# Nanobody swaps against a Methylobacter LprI family protein

The target is a lysozyme inhibitor LprI family protein from an unclassified Methylobacter.

Target sequence: MLNHKYILTIFLLLTANFVQAEVSAPSFNCKKATTAVEKTICANDTLARLDRKLGEIWKGFIDASNNDTFISRLRQDQARWIKLRDKCKNDIDCISSAYQQRLAVLGADKKLSVFAGQYEKKDIGIMTVYPTGNKNYLISIQTADPEQGAWTCEITGTATENGNQLLVTVGSDHFTARSIDADTITIDPNTEAFKVAENNCGLNGGFFYTYRKIDWQVSR

Starting nanobody, numbered sequentially along the chain: EVQLQESGGGLVQAGGSLRLSCAASGSISNFDAMGWYRQAPGKQREVVAVIFSNGWALYVDSVKGRFTISRDNAKNTVYLQMNSLKPEDTAVYYCNVIRRKGGGLGEWGKGTLVTVSS

Backbone model:
């Protein structure tokens, strides 16, 4: 003899649990959303999650350097991308494709062999590689003396991709960074790289290391 | 020229905590890195932690997980939160700035004494 209330109670609890899913918050305040794209993102859980993931990666790039030129170039490029995204209006598939493509370009997909991303030499330094399009990049490198804390290097430059190499320009100087594999970039010491260090590092400072790409969630 | 003023040292029992502060004034850029250093009796001064203006930090192995360096860029002030203190942490603690280009370390201040009793 099954109690009709008992059966209905079990069913309602199961259906209530399935119905209570919430739309995730994006990286921006949905109460201030005014464009068709923003309103569409705020109403769609998948788009909101893509936006939040992009926002976290973007914050990682912005926080990589206090160099005003680097930050200004990053903000300008993001503003350009937002204008392209906003052409999607309320088309969910257009918006989703724009976010997925942007995340891939910024190095969020570990299966893609791209230069873009954050890299570290554990306990010594961080290298950030930001794509500006057409095989061009912004690079920021920060290293510190691991033994005595007596010097730092702070490198900000532009780069052009040529095969497995980045040809990096720093003011009137240059050096080469080369990809070892999908997650690894190395900077070898040579006369050109030493000149960059001489102009951008404290006495005896260097940045000639092998750097490994880091997961944004792990790099915190 | 940069002037450095350390504070927050004292006597504490093993397992205790202290928070050190260092105010930097004078010719300092918000882009300079800052560091904490210590010198135990009869030993050379050693680096403890370094922090860049963007918050990225480097620690020596002996303090990882116990010490946290932080900074307030608006005040040009660096902090060292020291937890789980051990007798071997007993030293005079100094802060300094690390100039990006050419300059290296600034001049040392008087430091602040930390004594950890067993």
């Amino acid at each position: 003899m099954l109690n009709h209330k008992y059966i209905l109670t079990i069913f309602l609890l199961l259906t209530a649990n399935f119905v209570q899913a919430e739309v995730s918050a994006p990286s921006f305040n949905c109460k201030k959303a005014t464009t068709a794209v923003e309103k569409t993102i705020c109403a769609n859980d998948t788009l909101a999650r893509l936006d939040r993931k992009l926002g976290e990666i973007w914050k990682g790039f912005i926080d990589a350097s206090n160099n005003d030129t680097f930050i200004s170039r990053l903000r300008q490029d993001q503003a350009r991308w937002i204008k392209l995204r906003d052409k999607c209006k309320n088309d969910i598939d257009c918006i989703s494709s724009a976010y997925q493509q942007r995340l891939a370009v910024l190095g969020a997909d570990k299966k893609l062999s791209v230069f873009a991303g954050q890299y570290e030499k554990k306990d010594i330094g961080i290298m950030t590689v930001y794509p500006t399009g057409n095989k061009n990049y912004l690079i920021s490198i920060q290293t510190a003396d691991p033994e005595q804390g007596a010097w730092t290097c702070e490198i900000t430059g532009t780069a052009t991709e040529n095969g497995n190499q980045l040809l990096v320009t720093v003011g009137s100087d240059h050096f080469t960074a080369r990809s070892i594999d999908a997650d690894t970039i190395t900077i070898d010491p040579n006369t050109e790289a030493f000149k960059v260090a001489e102009n951008n590092c404290g006495l005896n400072g260097g940045f000639f290391y092998t750097y490994r790409k880091i997961d944004w969630q792990v790099s915190r | 020229e940069v002037q450095l003023q350390e504070s927050g040292g004292g006597l504490v029992q093993a397992g205790g905590s202290l928070r050190l502060s260092c105010a930097a004034s004078g010719s300092i850029s918000n882009f300079d890195a800052m560091g904490w250093y210590r010198q135990a009796p009869g030993k050379q001064r050693e680096v403890v932690a370094v922090i860049f203006s963007n918050g990225w930090a480097l620690y020596v192995d002996s303090v990882k997980g116990r010490f946290t360096i932080s900074r307030d860029n608006a005040k040009n002030t660096v902090y060292l939160q020291m937890n789980s203190l051990k007798p071997e942490d007993t030293a005079v603690y100094y802060c300094n700035v690390i100039r990006r280009k050419g300059g290296g370390l600034g001049e040392w201040g008087k430091g602040t004494l930390v004594t950890v009793s067993s």

All structures here were modeled, so every effect on binding is a prediction rather than a measurement.

## F31→L

F31→L in CDR1 came out ahead in the prediction and became the parent sequence. Phenylalanine had rested against target N66, whereas leucine only grazed target N66 and E154. Binder W56 gained packing with target Q142, but binder R100 lost its salt bridge to target E154. These contacts don't readily explain the gain.

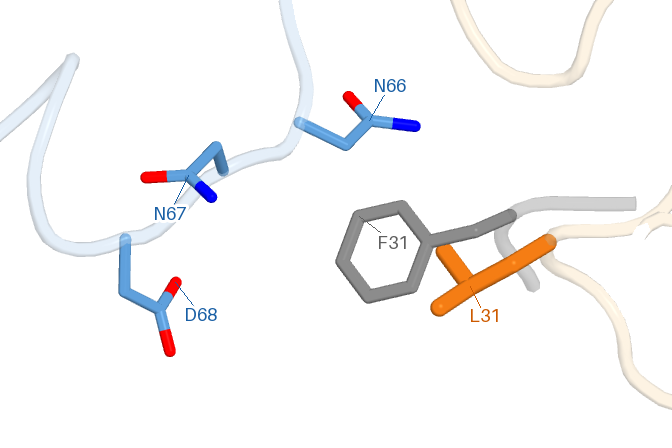
F31→L near target N66, N67 and D68, with the old side chain gray, the new one orange and target residues blue. Dashes in these pictures mark polar contacts in a single prediction; the text goes by what most predictions agree on, which may be fewer bonds.

## I98→W

I98→W in CDR3 was far inferior by the score and was dropped. Isoleucine had packed against target W151 and T152, and the mutant could not be docked with confidence. The large indole may not have fit this parent's arrangement.

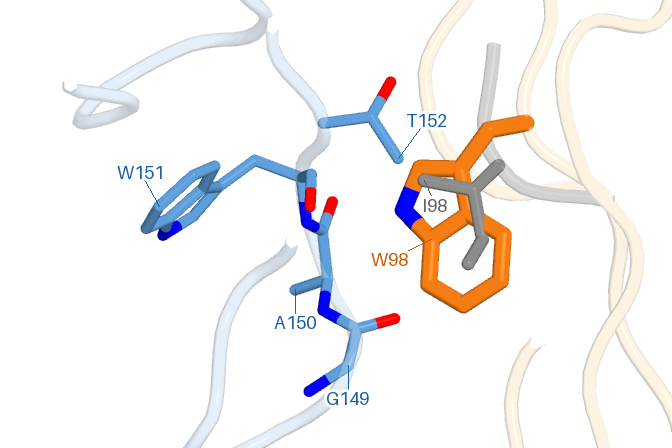
I98→W overlaid on the parent pose, beside target G149 through T152.

## L31→H/W56→L/I98→L

Predicted affinity was lower for L31→H/W56→L/I98→L, so the parent stayed. Binder positions 31 and 98 kept their partners, while L56 in CDR2 held target I126 and Q142 but lost G125. Binder L58 also left target D123. Thinner CDR2 packing may have outweighed the restored salt bridge from binder R100 to target E154, though no swap was isolated.

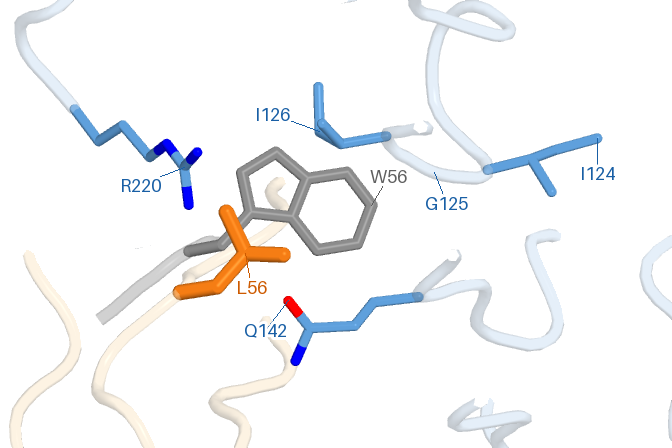
W56→L beside target I124, G125, I126 and Q142.

## W56→L/I98→W/G106→S

W56→L/I98→W/G106→S was superior by the score, and all three swaps were carried forward. The pose shifted. Binder W98 packed against target G149, W151 and T152 and hydrogen-bonded to the G149 backbone, which an indole can do and isoleucine's side chain cannot. Framework Y37 moved its hydrogen bond from the backbone of target G149 to that of D145.

Binder L56 kept only target I126, and position 106 in CDR3 made no lasting contact before or after. Since I98→W alone had scored poorly, its companions may have allowed a pose that accommodated tryptophan.

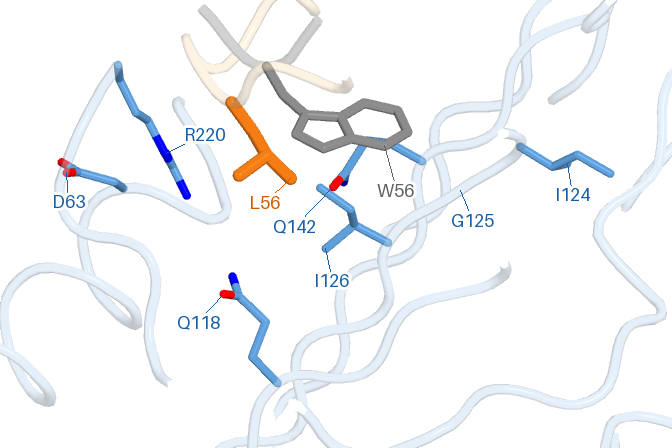
W56→L near target D63, I124, G125, I126 and Q142.

## F52→M

With F52→M in CDR2, predicted affinity was far lower, and the swap was discarded. The ring had covered target Q142, T143, A144, T152 and E154, while methionine gave no reliable pose. A flexible chain probably replaces a flat face poorly on these strands.

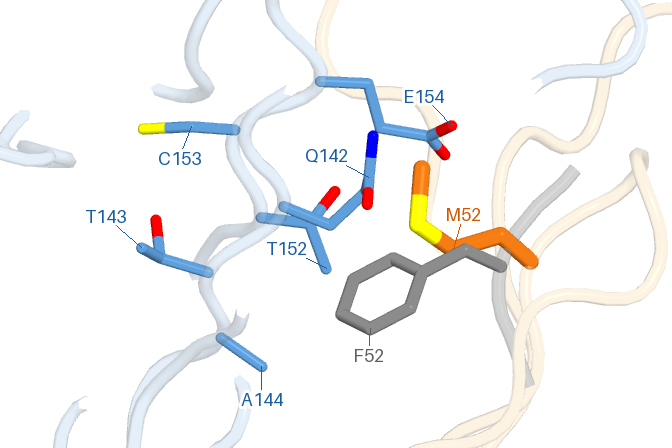
F52→M overlaid on the parent pose, with target Q142 through A144 and T152 through E154.

## G102→S

G102→S in CDR3 came out far behind in the prediction and was not kept. Glycine's backbone had hydrogen-bonded to that of target T152. Serine lost this link, and binder K101 and G104 lost their backbone bonds to target G202 and A150. The loop may need a conformation that glycine adopts most easily.

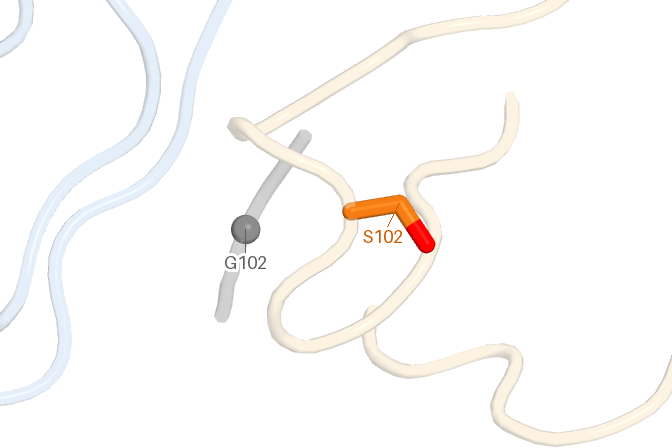
G102→S with the old binder overlaid on the new pose and no target residue near enough to draw.

## S53→K

S53→K in CDR2 was far inferior by the score, leaving the parent unchanged. Serine had hydrogen-bonded to target E154 through both backbone and hydroxyl. Despite a charge complementary to glutamate, lysine yielded no dependable pose, perhaps because it was too long.

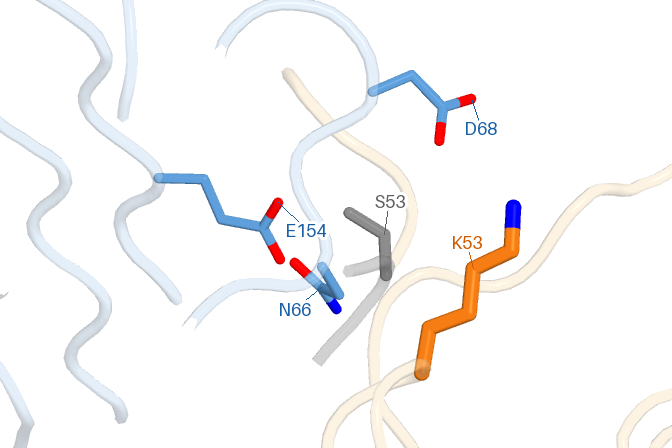
S53→K near target N66, D68 and E154.

## S53→H/L58→V/G102→W

S53→H/L58→V/G102→W also had far lower predicted affinity and was set aside. No credible pose emerged. It replaced the binder residues bonded to target E154 and T152 and shortened the CDR2 leucine lying on target D123, I124 and G125. Any of these could have contributed.

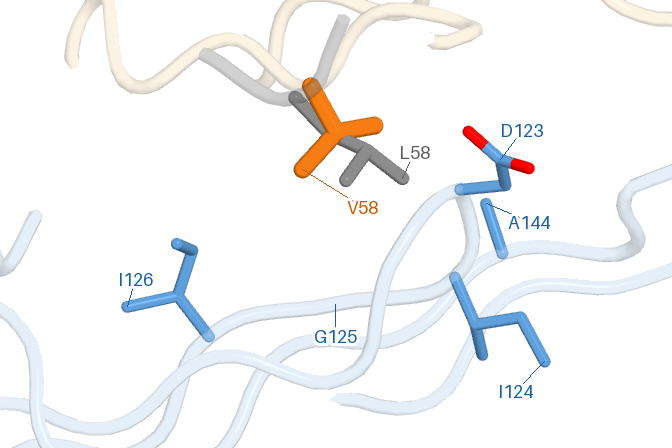
L58→V beside target D123 through I126 and A144.

## N54→A

Predicted affinity was higher with N54→A in CDR2, which joined the parent sequence. Asparagine had hydrogen-bonded to the target A64 backbone and touched A64 and S65. Alanine instead packed against target S65 and N66. A methyl group may suit this loop because it fits closely without the cost of stripping water from an amide.

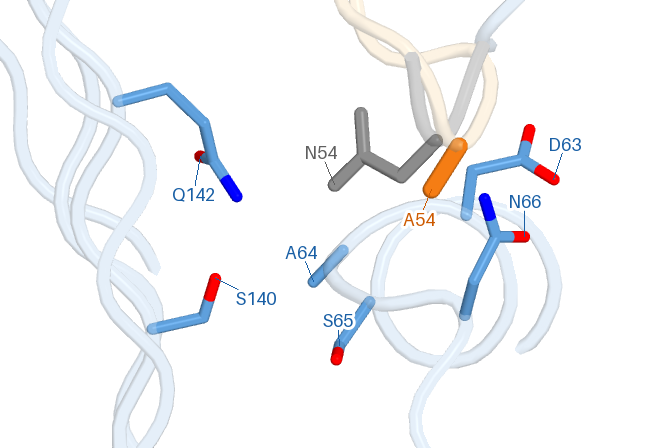
N54→A near target D63 through N66 and Q142.

## L31→N

L31→N came out about level in the prediction, so leucine stayed. Leucine no longer had a lasting contact, and asparagine added a hydrogen bond to target N66. That bond may merely have replaced one to water, or been offset by binder N96 losing its bond to the target G149 backbone.

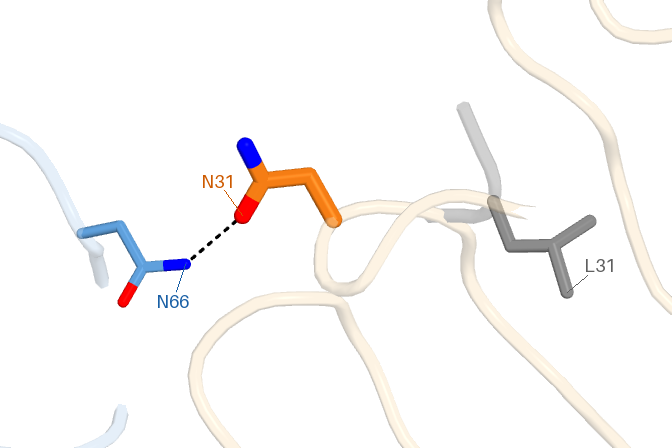
L31→N near target N66, with the old binder overlaid on the new pose.

## R100→G

R100→G in CDR3 fell far behind in the prediction and was rejected. Neither residue touched the target consistently, yet binder S53 lost its bonds to target E154, and binder F52 lost target T143. Arginine may have acted indirectly, since a further glycine could loosen an already glycine-rich loop.

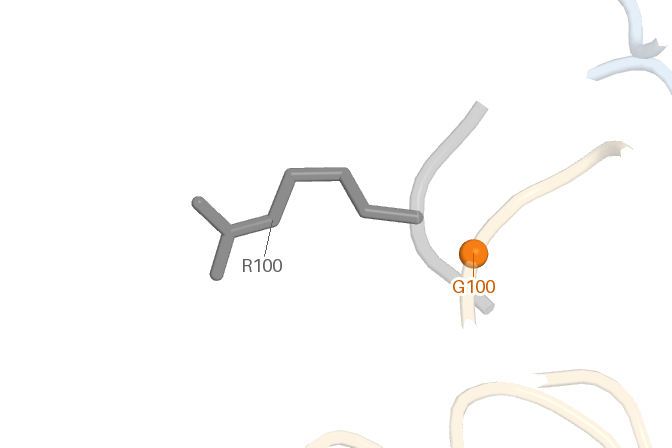
R100→G, with no target residue near enough to draw.

## F52→H

By the score, F52→H was far inferior, and phenylalanine remained. The mutant had no trustworthy pose. Histidine is flat but smaller and more polar, so it probably covered the strands around target A144 and T152 less well.

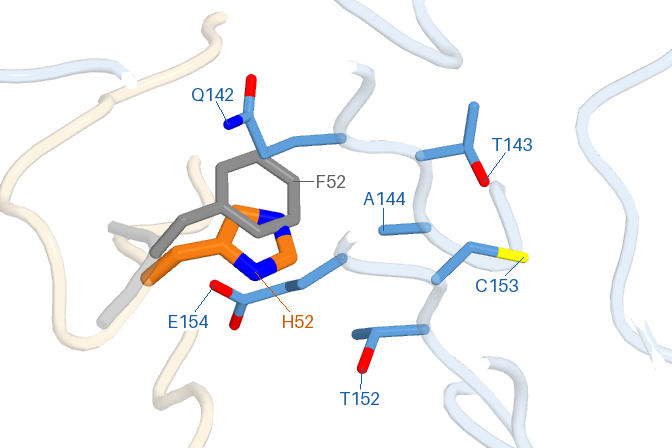
F52→H overlaid on the parent pose, with target Q142 through A144 and T152 through E154.

## F52→P/G55→R/N96→Y

Predicted affinity was far lower for F52→P/G55→R/N96→Y, which was dropped. Its placement was uncertain. Besides removing the ring, it enlarged a CDR2 glycine that had brushed target D63 and replaced the CDR3 asparagine bonded to the target G149 backbone. Losing F52 could have sufficed, but the effects were not separated.

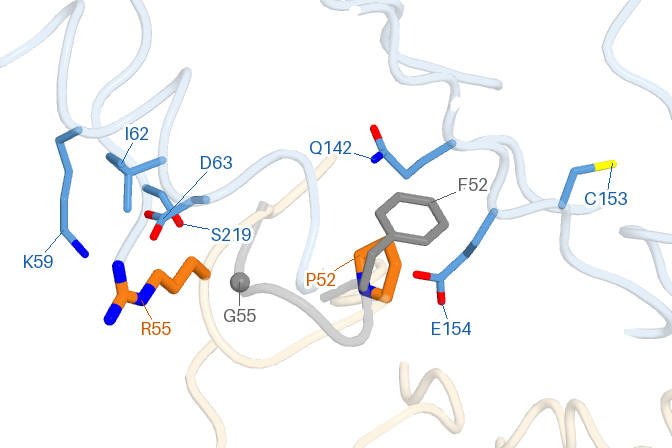
F52→P and G55→R overlaid on the parent pose, near target D63, Q142, C153 and E154.

## S53→K/W98→L/G102→H

S53→K/W98→L/G102→H ended far behind the parent in the prediction and was not adopted. In a shifted pose, binder L98 packed against target A144 and G149 through T152 but lacked tryptophan's hydrogen bonds to the target G149 and W151 backbones. Binder K53 only skimmed target N66, and binder H102 lost target T152. Broader packing apparently could not make up for the missing bonds.

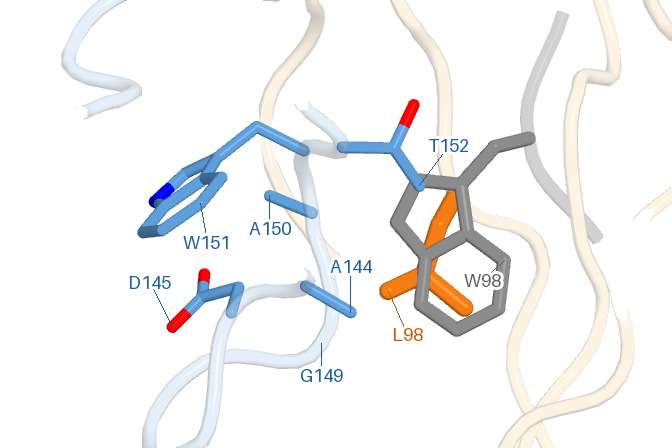
W98→L beside target A144, D145 and G149 through T152.

## F52→L

F52→L gave far lower predicted affinity and was discarded. As with methionine and histidine, no convincing pose replaced the ring's packing around target A144. Hydrophobicity alone seemed insufficient, suggesting that size and shape also mattered.

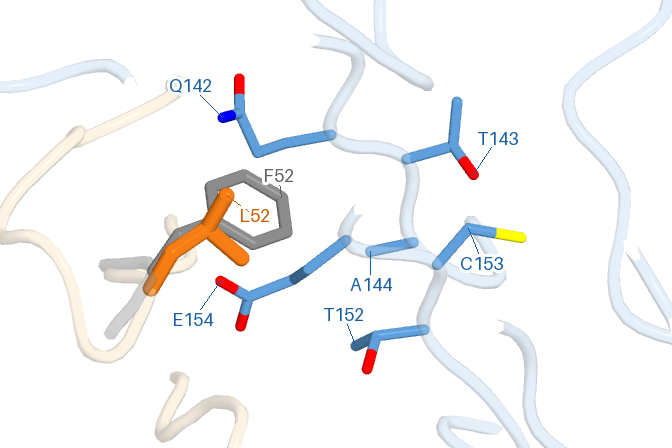
F52→L overlaid on the parent pose, with target Q142 through A144 and T152 through E154.

## K101→E/G102→L/G103→P

K101→E/G102→L/G103→P was far inferior by the score, so the parent stood. Binder positions 101, 102 and 104 lost their backbone bonds to target G202, T152 and A150. Binder G103 had lightly touched target A150 and G202, whereas proline grazed target L203. Replacing glycines probably reshaped CDR3, though the charge reversal may also have mattered.

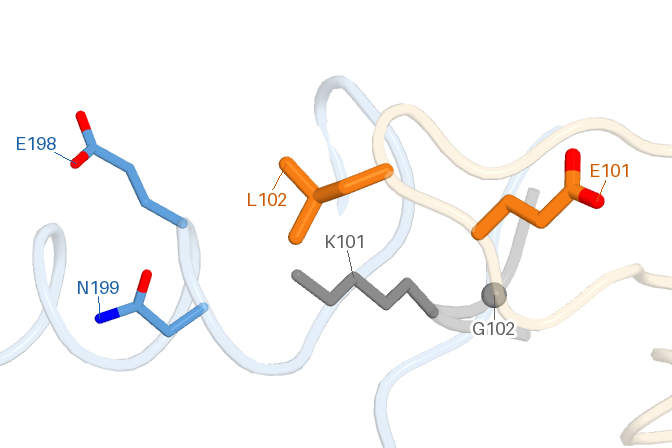
G102→L and K101→E near target E198 and N199, with the old binder overlaid on the new pose.

## S53→A

S53→A came out far behind in the prediction, and serine was retained. Removing just the hydroxyl cost the bonds to target E154 and N66, leaving only a faint touch on N66. Binder K101 and G104 lost their backbone bonds too. Small size was therefore not enough, and the hydroxyl likely helped hold the pose.

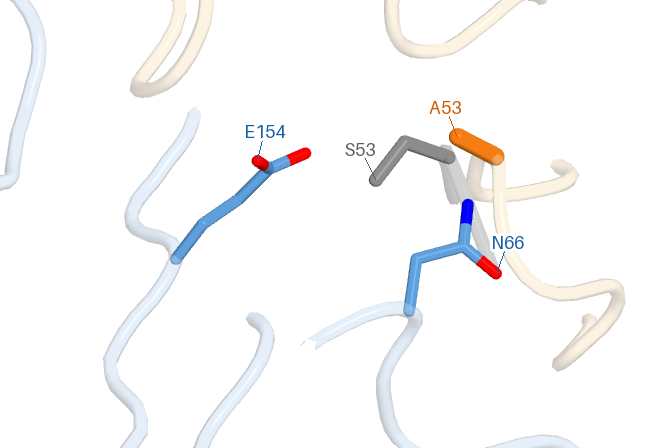
S53→A near target N66 and E154.

## S53→Y/W98→V/G102→Y

For S53→Y/W98→V/G102→Y, predicted affinity was far lower, and the parent stayed. Binder Y53 did not bond to target E154, perhaps because its hydroxyl sat too far out. Binder V98 kept packing on target W151 and T152 but lost the hydrogen bonds, and binder Y102 lost target T152. A regained salt bridge from binder R100 to target E154 did not compensate.

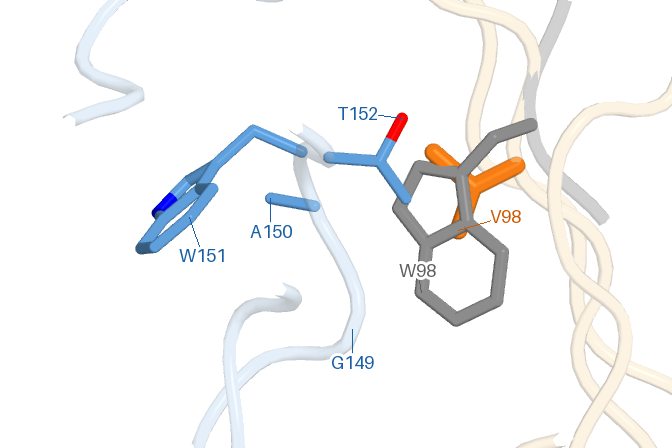
W98→V beside target G149 through T152.

## The resulting nanobody

The best design carried F31→L/N54→A/W56→L/I98→W/G106→S. Its predicted affinity was far higher than the starting nanobody's, and its interface was modeled with confidence.

Final sequence: EVQLQESGGGLVQAGGSLRLSCAASGSISNLDAMGWYRQAPGKQREVVAVIFSAGLALYVDSVKGRFTISRDNAKNTVYLQMNSLKPEDTAVYYCNVWRRKGGGLSEWGKGTLVTVSS

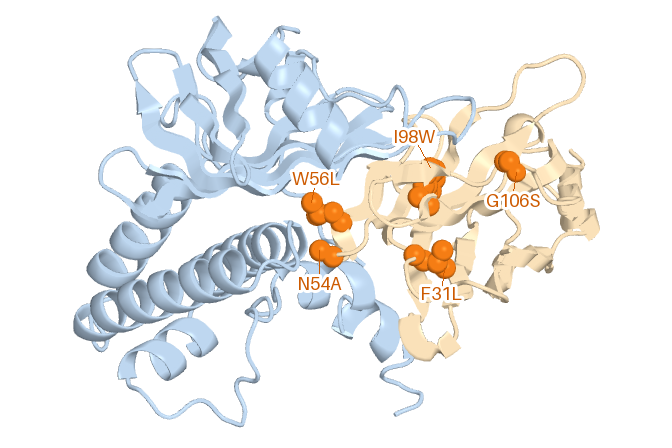
The final complex, with the target pale blue, the binder pale orange and side chains that differ from the start as orange spheres.

## What the predictions favor

The predictions favor a broad, nonpolar ring at binder position 52, covering target Q142 through A144, T152 and E154. Next to it they favor serine at 53, whose short hydroxyl bonds to target E154, and a small alanine at 54 against target S65 and N66. Binder L56 and L58 extend the packing to target D123 through I126, though neither was tested alone.

In CDR3, they favor tryptophan at 98, both packing on and hydrogen-bonding to the loop around target G149 and W151, but it helped only in the mutant that also carried L56 and S106. Glycine at 102 appears to let the binder's backbone pair with target A150, T152 and G202.

They argue against replacing binder F52, S53 or G102, and against turning R100 into glycine even though it lacked a lasting contact. Binder position 31 was more forgiving, with leucine and asparagine about equal in predicted affinity.